Redesigning an antibody Fv against a Pseudomonas rhodanese-like domain-containing protein

Target: MTALWSETALQLIDVRDGHDHLTLSLGGINIPWRELPQRLAETVAGVETVVYCKSGIRSLKALRAISTAVGERRCRSLTGGLDAYVAAGCQERLRRAEVGQ

Starting Fv, numbered sequentially along each chain: VH: QVQLQQSGPELEKPGASVKISCKASGYTFTDYYMNWVKQSHGKSLEWIGLIYPGDGYTSYNQKFRGKATLTVDKSSSTAYMDLLSLTSEDSAVYFCARSEDPESPFDYWGSGTPVTVSS VL: DIELTQSPAIMSASPGEKVTMTCSASSSLLLIHWYQQKSGTSPKRWIYDDSKLASGVPGRFSGSGSGNSYSLTISSVEAEDDATYYCQQTDDSPRTFGSGTKVEIK

Predicted complex (target, then binder):
């Protein structure tokens, strides 16, 4: 997993609430799952795309629920989500909120 | 042992304001969201909003904007809800409830604070 | 707002009976949660993420469903199951609850 992330161009989409994304994320674009069908133009077509959430449950169900809108784009859900990434001790993609407000 | 201890019953007149407290213990207060819920006569539950103690972020049910204000005191691990311009329709039991994030279920609930508004 | 409609509003059961209550959503959901509330007490998380039992919840409880229709089932009710059960969605803002199903054990 970690080695593949480092060597592969991936587009990450955080389908959680925007505040969660600012607090702690794997980076990428934050598009709440209900908005994703209408906001696909904000993503790069033809690049492998991984949607994620906290545990991976919502992102997998979300991807299936919007499969028509996603169409033939190469999209998958991150198994275990942000939680599994953190539990595995991975650090490279973690983004934390900066002090500010 | 996660606990959410709420302040006691309130009896108020129309037009007054009240501040309800929810003291958290048994976990890191700034790592979890605090939700507030109104339970009205007839047992319906309404989500009022949430606050993240870590940075003070709030999100409100539109129905309660201008009625409820959510704050926290990180040093005492206490969340507060102010109810403004009370009417008889505000008579209810108010709960605080913790969640891991805005999309998670509420895993622990406070004891509840009854608010009675009488003419 | 996503409206959750629970049915029935009230039901009676004798110990040992199987009971099923439903929660219908006005929009398709990813997940549903359920809370148990006994008279005069706070709600407790009971079933979450559709079918996961909260700590301490007896195995006679189960949750099922998807999309717009969800159910909570008690395979063999016991006297301690006398309570009101609420479904909740947290997929969208505002978070909303069903109106509850009150289970009365004879």
């Amino acid at each position: 997993m970690t080695a593949l992330w480092s060597e592969t161009a991936l587009q990450l989409i955080d389908v959680r609430d925007g505040h969660d994304h600012l607090t702690l994320s794997l980076g990428g674009i934050n598009i709440p799952w209900r908005e994703l069908p209408q906001r696909l133009a904000e993503t790069v077509a033809g690049v492998e795309t991984v949607v994620y959430c906290k545990s991976g449950i919502r992102s997998l169900k979300a991807l299936r629920a919007i499969s028509t809108a996603v169409g033939e784009r190469r999209c998958r859900s991150l198994t275990g989500g942000l939680d599994a990434y953190v539990a595995a001790g991975c650090q490279e993609r973690l983004r934390r909120a900066e002090v500010g407000q | 042992q996660v606990q959410l201890q709420q302040s006691g019953p309130e009896l108020e007149k129309p037009g007054a304001s009240v501040k309800i407290s929810c003291k958290a213990s048994g976990y890191t207060f700034t790592d979890y969201y605090m939700n507030w819920v109104k339970q009205s006569h007839g047992k319906s539950l309404e989500w009022i909003g949430l606050i993240y103690p870590g940075d003070g972020y709030t999100s409100y049910n539109q129905k309660f904007r201008g009625k409820a204000t959510l704050t926290v005191d990180k040093s005492s691990s206490t969340a507060y809800m102010d109810l403004l311009s009370l009417t008889s329709e505000d008579s209810a039991v108010y709960f605080c409830a913790r969640s891991e994030d805005p999309e998670s279920p509420f895993d622990y609930w406070g004891s509840g604070t009854p608010v009675t508004v009488s003419s | 707002d996503i409206e959750l409609t629970q049915s029935p509003a009230i039901m009676s059961a004798s110990p040992g009976e199987k009971v099923t209550m439903t929660c219908s959503a006005s929009s398709s959901l990813l997940l549903i949660h359920w809370y148990q509330q006994k008279s005069g007490t706070s709600p407790k998380r009971w079933i979450y993420d559709d079918s996961k039992l909260a700590s301490g919840v007896p195995g006679r409880f189960s949750g099922s469903g998807s999309g717009n229709s969800y159910s909570l089932t008690i395979s063999s009710v016991e006297a301690e199951d006398d309570a009101t059960y609420y479904c909740q969605q947290t997929d969208d803002s505002p978070r909303t609850f069903g109106s509850g199903t009150k289970v009365e054990i004879k």

All structures and binding changes here are computed predictions, not laboratory measurements.

Design 1. Think of heavy-chain Y33H, D55L and E103N with light-chain L31Q as a predicted downgrade from the starting Fv, our first reference. In that reference, heavy-chain Tyr33 and Asp55 hydrogen-bond to target His19, heavy-chain Glu103 touches target Asp17 and Arg58, and light-chain Leu31 rests on target Ile57, Arg58 and Lys61. The variant cannot be placed reliably, so no single change can be blamed.

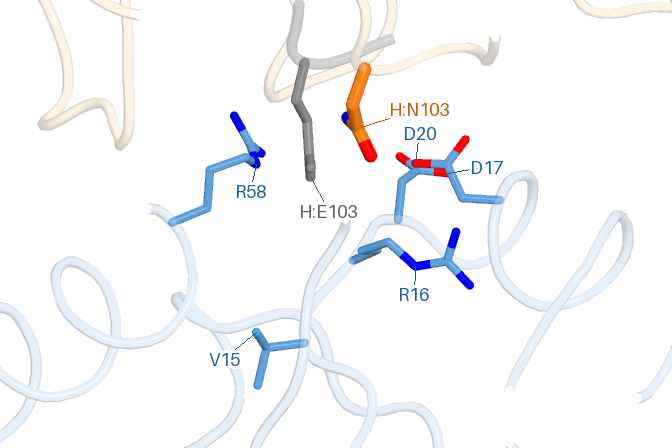
Heavy-chain E103N near target Asp17, Asp20 and Arg58, with the old side chain gray, the new one orange and the target blue. In every panel, a dashed line is a polar contact in that particular model; the description keeps to bonds found in a majority of the models.

Design 2. In the light-chain L30N variant, predicted recognition of the target is poorer. Leu30 lies against target Trp33, Arg58, Lys61 and Ala62, and its backbone hydrogen-bonds to Lys61. Asparagine offers less nonpolar surface, which may matter in this setting, but the modelled complex is too uncertain to tell.

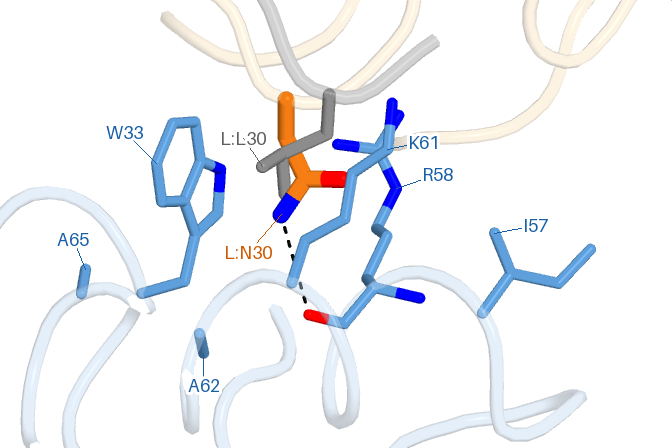
Light-chain L30N beside target Trp33, Arg58, Lys61 and Ala62.

Design 3. If heavy-chain Y52N and P102V are introduced with light-chain S27R and D49N, binding is expected to weaken. Heavy-chain Tyr52 normally covers target His19 and Thr23, and Pro102 meets target Asp17 and Asp20, while the light-chain pair only graze the target. Losing the ring may cost packing, though no dependable binding geometry emerges to confirm it.

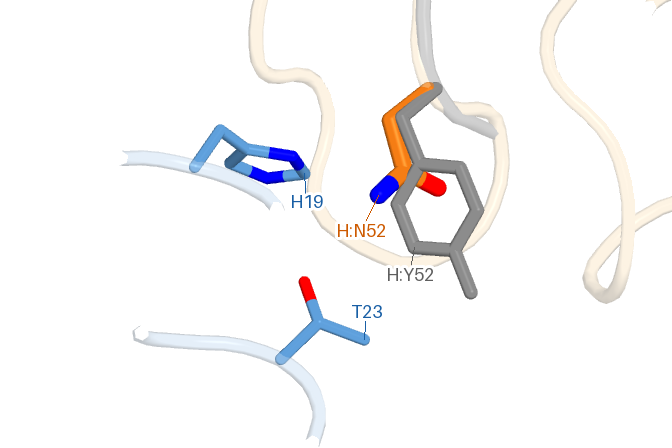
Heavy-chain Y52N, laid onto the earlier design's pose, by target His19 and Thr23.

Design 4. With heavy-chain Y52F and D55S plus light-chain S27N and S28N, the predicted verdict is impairment. Phenylalanine preserves the ring, but heavy-chain Asp55, a partner of target His19, is shortened, and light-chain Ser28, whose backbone bonds to target Arg34, is enlarged. The variant's placement is uncertain, leaving the cause open.

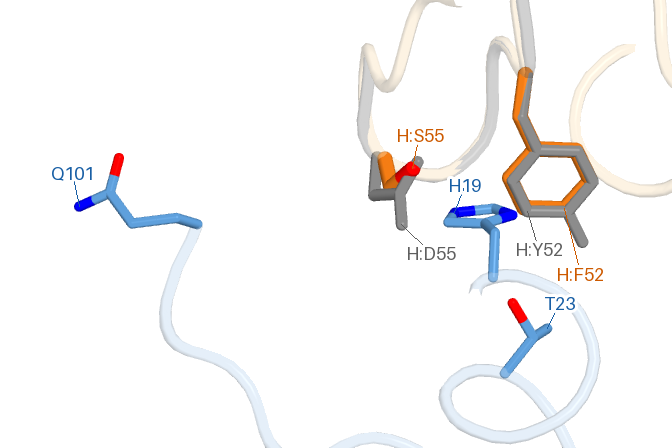
Heavy-chain Y52F and D55S, laid onto the earlier design's pose, near target His19 and Thr23.

Design 5. The heavy-chain D101E variant outperforms the reference in predicted binding. Asp101 sits unfavorably close to target Asp20. Glutamate still has that like-charged neighbor, but also forms a salt bridge with target Arg16 and packs against Asp20 and Lys54. Its extra reach seems to outweigh the hydrogen bonds to target Arg58 lost by heavy-chain Glu103 and light-chain Thr90. This becomes the reference.

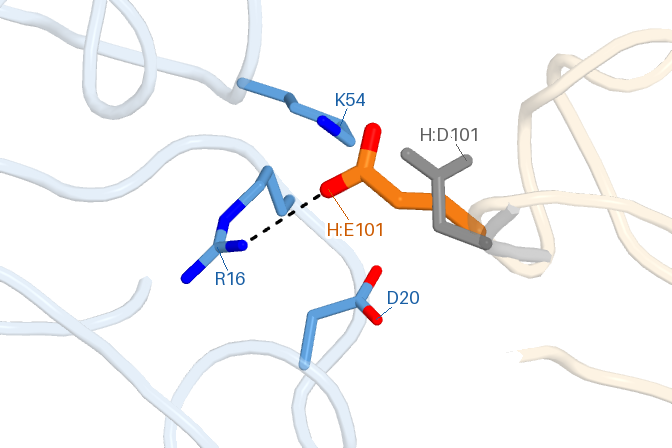
Heavy-chain D101E among target Arg16, Asp20 and Lys54.

Design 6. Try light-chain L30F, and modelled binding drops sharply. Leucine fits among target Trp33, Arg58, Lys61 and Ala62, whereas phenylalanine yields no trustworthy complex. A rigid ring may be too bulky for this spot, even though it is also hydrophobic.

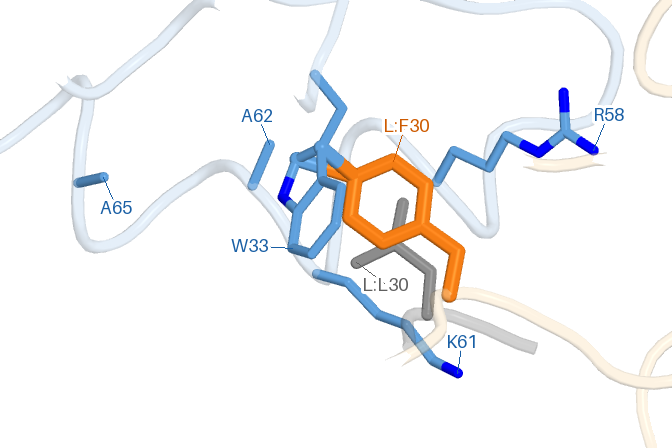
Light-chain L30F next to target Trp33, Arg58, Lys61 and Ala62.

Design 7. Think of heavy-chain P102T as a large predicted upgrade. Threonine keeps proline's packing on target Asp17 and Asp20 and adds side-chain and backbone hydrogen bonds to Asp20. That likely explains the gain, since proline has neither a hydroxyl nor a backbone NH to offer a carboxylate. Heavy-chain Glu103 leaves target Asp17, and both it and light-chain Thr90 regain their bonds to target Arg58. Thr102 joins Glu101 in the reference.

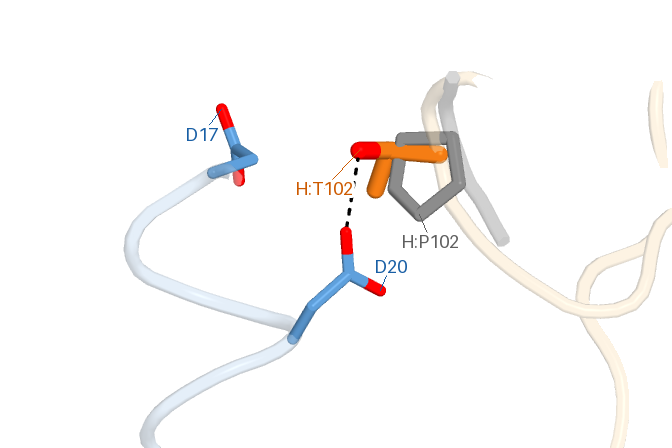
Heavy-chain P102T against target Asp17 and Asp20.

Design 8. In the variant with heavy-chain Y33H, Y57F and E103W plus light-chain H33P, predicted recognition is about unchanged. Heavy-chain His33 loses tyrosine's hydrogen bonds to target His19 and Asp20, while Phe57 still covers His19. Heavy-chain Trp103 trades a salt bridge to target Arg58 for broad packing on Arg16, Asp17, Pro32, Trp33 and Arg58. Light-chain Pro33 drops a marginal contact. Gains and losses may cancel, and the reference stays.

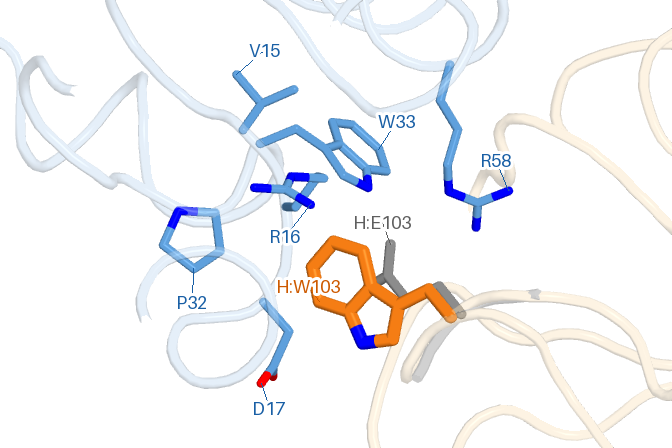
Heavy-chain E103W by target Arg16, Asp17, Pro32, Trp33 and Arg58.

Design 9. If heavy-chain Y52F, Y57R, E101S and E103D go in together, binding is expected to weaken. Arg57 gains hydrogen bonds to target His19 and Thr23, and Asp103 keeps the salt bridge to target Arg58. However, Phe52 slips off His19, Asp103 sits near the like-charged target Asp20, and Ser101 loses the bridge to target Arg16. The new bonds apparently cannot cover these costs.

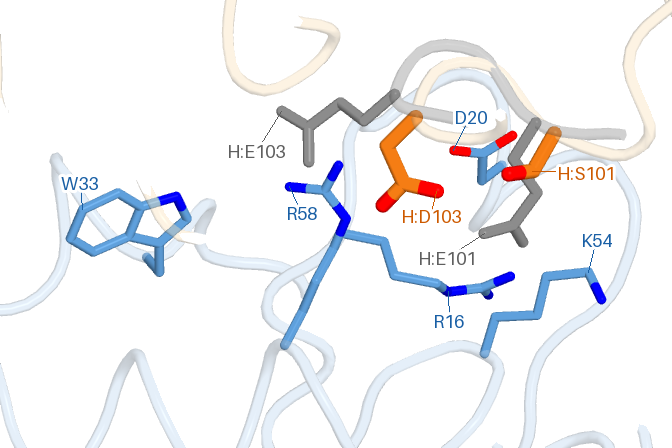
Heavy-chain E103D and E101S near target Arg16, Asp20, Lys54 and Arg58.

Design 10. For heavy-chain Y52F, D55F, Y57M and E103D, the predicted verdict is severe impairment. Phe55 swaps a hydrogen bond to target His19 for packing on Thr23, Ala97 and Val99, and Met57 touches target His19 and Leu22. Phe52 again leaves His19, Asp103 again approaches target Asp20, and heavy-chain Tyr33 shifts its bonds to the target backbone. Added hydrophobic contact seems a poor substitute for the original arrangement around His19.

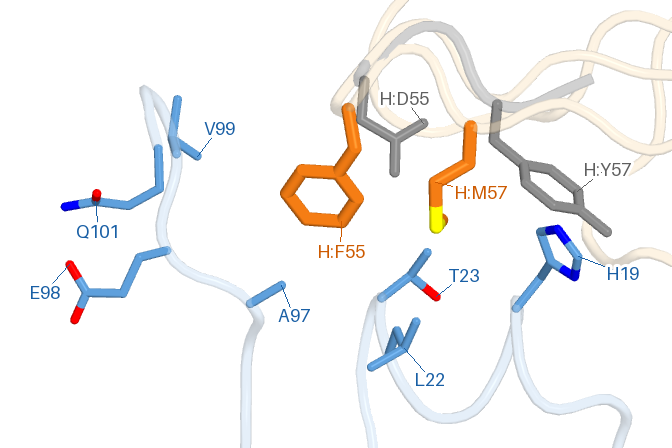
Heavy-chain D55F and Y57M by target His19, Leu22, Thr23, Ala97 and Val99.

Design 11. The variant with heavy-chain T102Y and light-chain L31Y, H33A and K52I falls far below the reference in predicted binding. Heavy-chain Tyr102 retains the backbone bond to target Asp20 but loses threonine's side-chain bond and packing there. Light-chain Tyr31 holds target Arg58 but not Ile57 or Lys61, and the other changes remove faint contacts. Light-chain Asp91 also moves its salt bridge from target Arg58 to Arg34. Either large ring could be a poor fit.

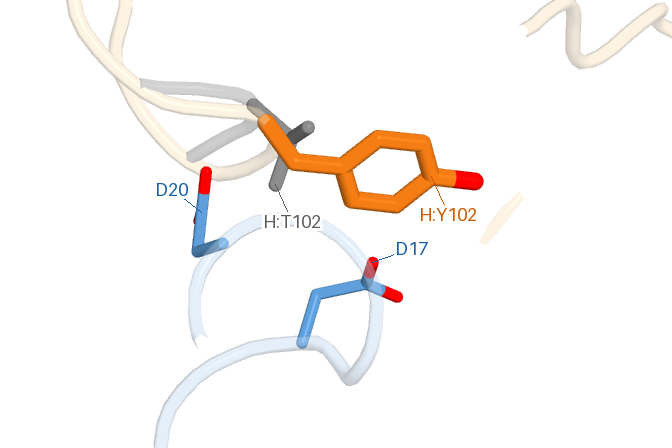
Heavy-chain T102Y beside target Asp17 and Asp20.

Design 12. Try heavy-chain Y57Q and E101V with light-chain L30I and L31A, and modelled binding drops steeply. These changes remove the ring on target His19 and the charge facing target Arg16, and alter both leucines near target Lys61. Any of them could matter, and the complex is too poorly defined to separate them.

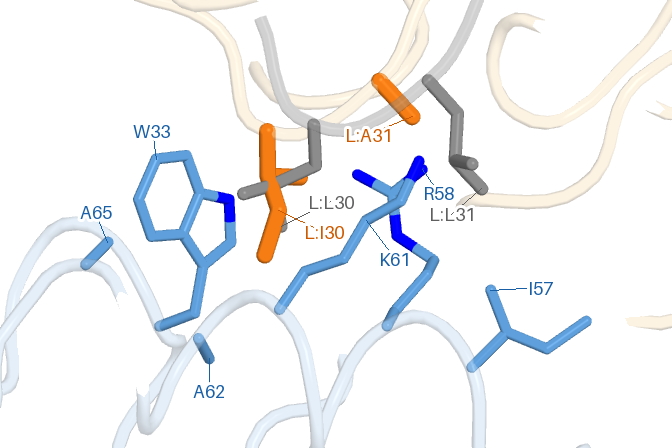
Light-chain L30I and L31A near target Trp33, Ile57, Arg58 and Lys61.

Design 13. Think of heavy-chain D31S and Y32S with light-chain L30N and D91S as a predicted upgrade. Neither heavy-chain position touches the target steadily, before or after. Light-chain Asn30 packs on target Trp33 and Arg58 and keeps the backbone bond to Lys61. Light-chain Ser91 gives up aspartate's salt bridge to Arg58, while heavy-chain Glu101 gains one, which may contribute. Since L30N alone fared worse in design 2, its effect seems to depend on its surroundings. No change can be credited individually, and all four enter the reference.

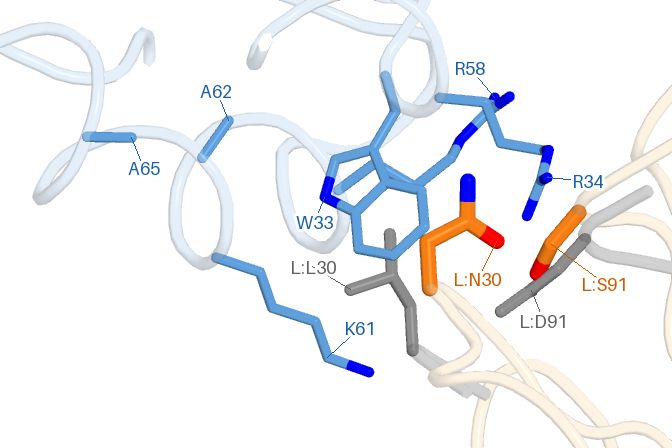
Light-chain L30N and D91S by target Trp33, Arg34, Arg58 and Lys61.

Design 14. In the heavy-chain Y57G variant, predicted recognition is poorer. Tyrosine rests on target His19, while glycine makes no lasting contact. With nothing else changed, this suggests that a side chain covering His19 is useful, although it need not be tyrosine, as phenylalanine made the same contact in design 8.

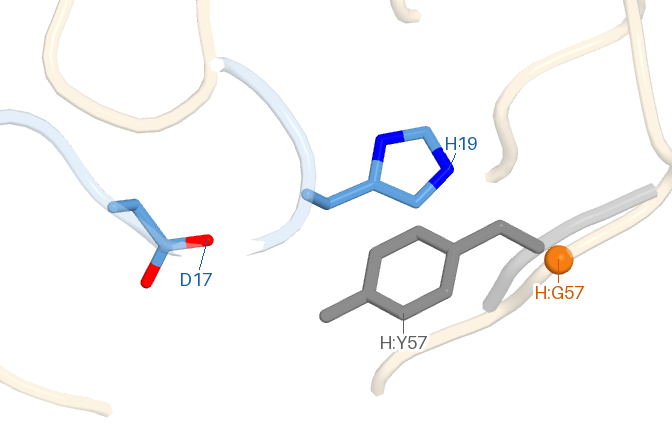
Heavy-chain Y57G near target Asp17 and His19.

Design 15. If heavy-chain E101S is introduced alone, binding is expected to weaken greatly. Glu101 now bridges target Arg16 and Arg58, whereas serine only touches target Lys54. Removing the charge relieves the repulsion from target Asp20, but the salt bridges and packing appear to be worth much more.

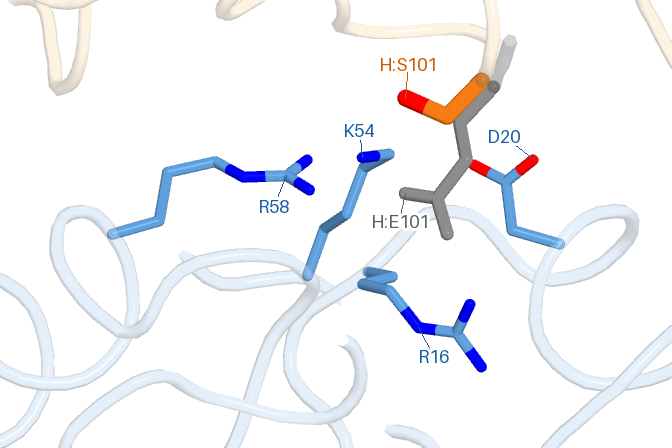
Heavy-chain E101S among target Arg16, Asp20, Lys54 and Arg58.

Design 16. With light-chain L31D, the predicted verdict is impairment. Leucine packs on target Ile57 and Arg58, while aspartate merely brushes Lys61 and forms no salt bridge despite its basic neighbors. Light-chain Asp49 also loses target Ile57, and light-chain Asp92 its bridge to target Arg34. This spot seems to need nonpolar packing more than an opposite charge.

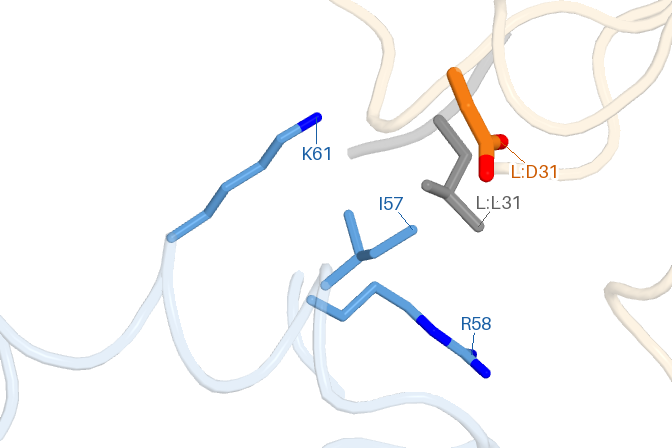
Light-chain L31D facing target Ile57, Arg58 and Lys61.

Design 17. The light-chain L31G variant underperforms the reference in predicted binding. Glycine likewise abandons target Ile57 and Arg58 and only skims Lys61. Because it adds no charge, the missing leucine packing is the simplest explanation for both results.

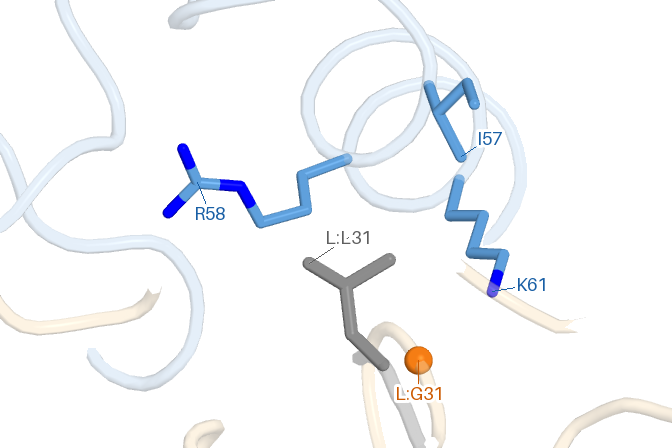
Light-chain L31G facing target Ile57, Arg58 and Lys61.

Design 18. Try heavy-chain D55N, and modelled binding holds about steady. Asparagine hydrogen-bonds to target His19 as aspartate does, suggesting that this position needs a polar partner of similar shape more than a negative charge. The reference keeps Asp55.

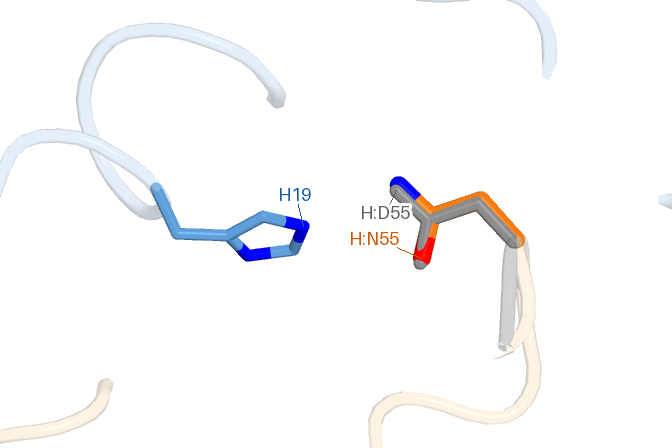
Heavy-chain D55N beside target His19.

The best design overall is design 13, which carries heavy-chain D31S, Y32S, D101E and P102T and light-chain L30N and D91S. Its interface is modelled with confidence, and its predicted binding is far better than that of the starting Fv.

Final sequence: VH: QVQLQQSGPELEKPGASVKISCKASGYTFTSSYMNWVKQSHGKSLEWIGLIYPGDGYTSYNQKFRGKATLTVDKSSSTAYMDLLSLTSEDSAVYFCARSEETESPFDYWGSGTPVTVSS VL: DIELTQSPAIMSASPGEKVTMTCSASSSLNLIHWYQQKSGTSPKRWIYDDSKLASGVPGRFSGSGSGNSYSLTISSVEAEDDATYYCQQTSDSPRTFGSGTKVEIK

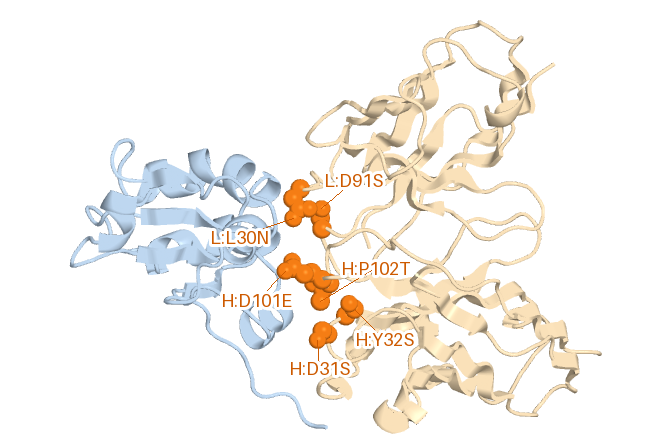
The whole final complex, with the target pale blue, the binder pale orange and side chains that differ from the start as orange spheres.

The predictions favor a heavy-chain CDR3 matched to the target's mixed charges. Position 101 does best with glutamate, long enough to reach target Arg16 and Arg58, and position 102 with threonine, a small hydrogen-bond donor for target Asp20. Heavy-chain Glu100 and Glu103 pair with target Lys54 and Arg58, although tryptophan at 103 is tolerated alongside other changes. Around target His19, the models favor keeping heavy-chain Tyr33 and Tyr52, a ring at 57, and aspartate or asparagine at 55.

On the light chain, they favor leucine at 31 against target Ile57 and Arg58, and a modestly sized residue at 30 against target Trp33, with asparagine supported only in the final combination. Light-chain Asp50 and Asp92 supply salt bridges to target Lys61 and Arg34. The predictions argue against shortening heavy-chain Glu101, stripping the side chain from heavy-chain 57, putting phenylalanine at light-chain 30, or replacing light-chain Leu31 with glycine or an acid.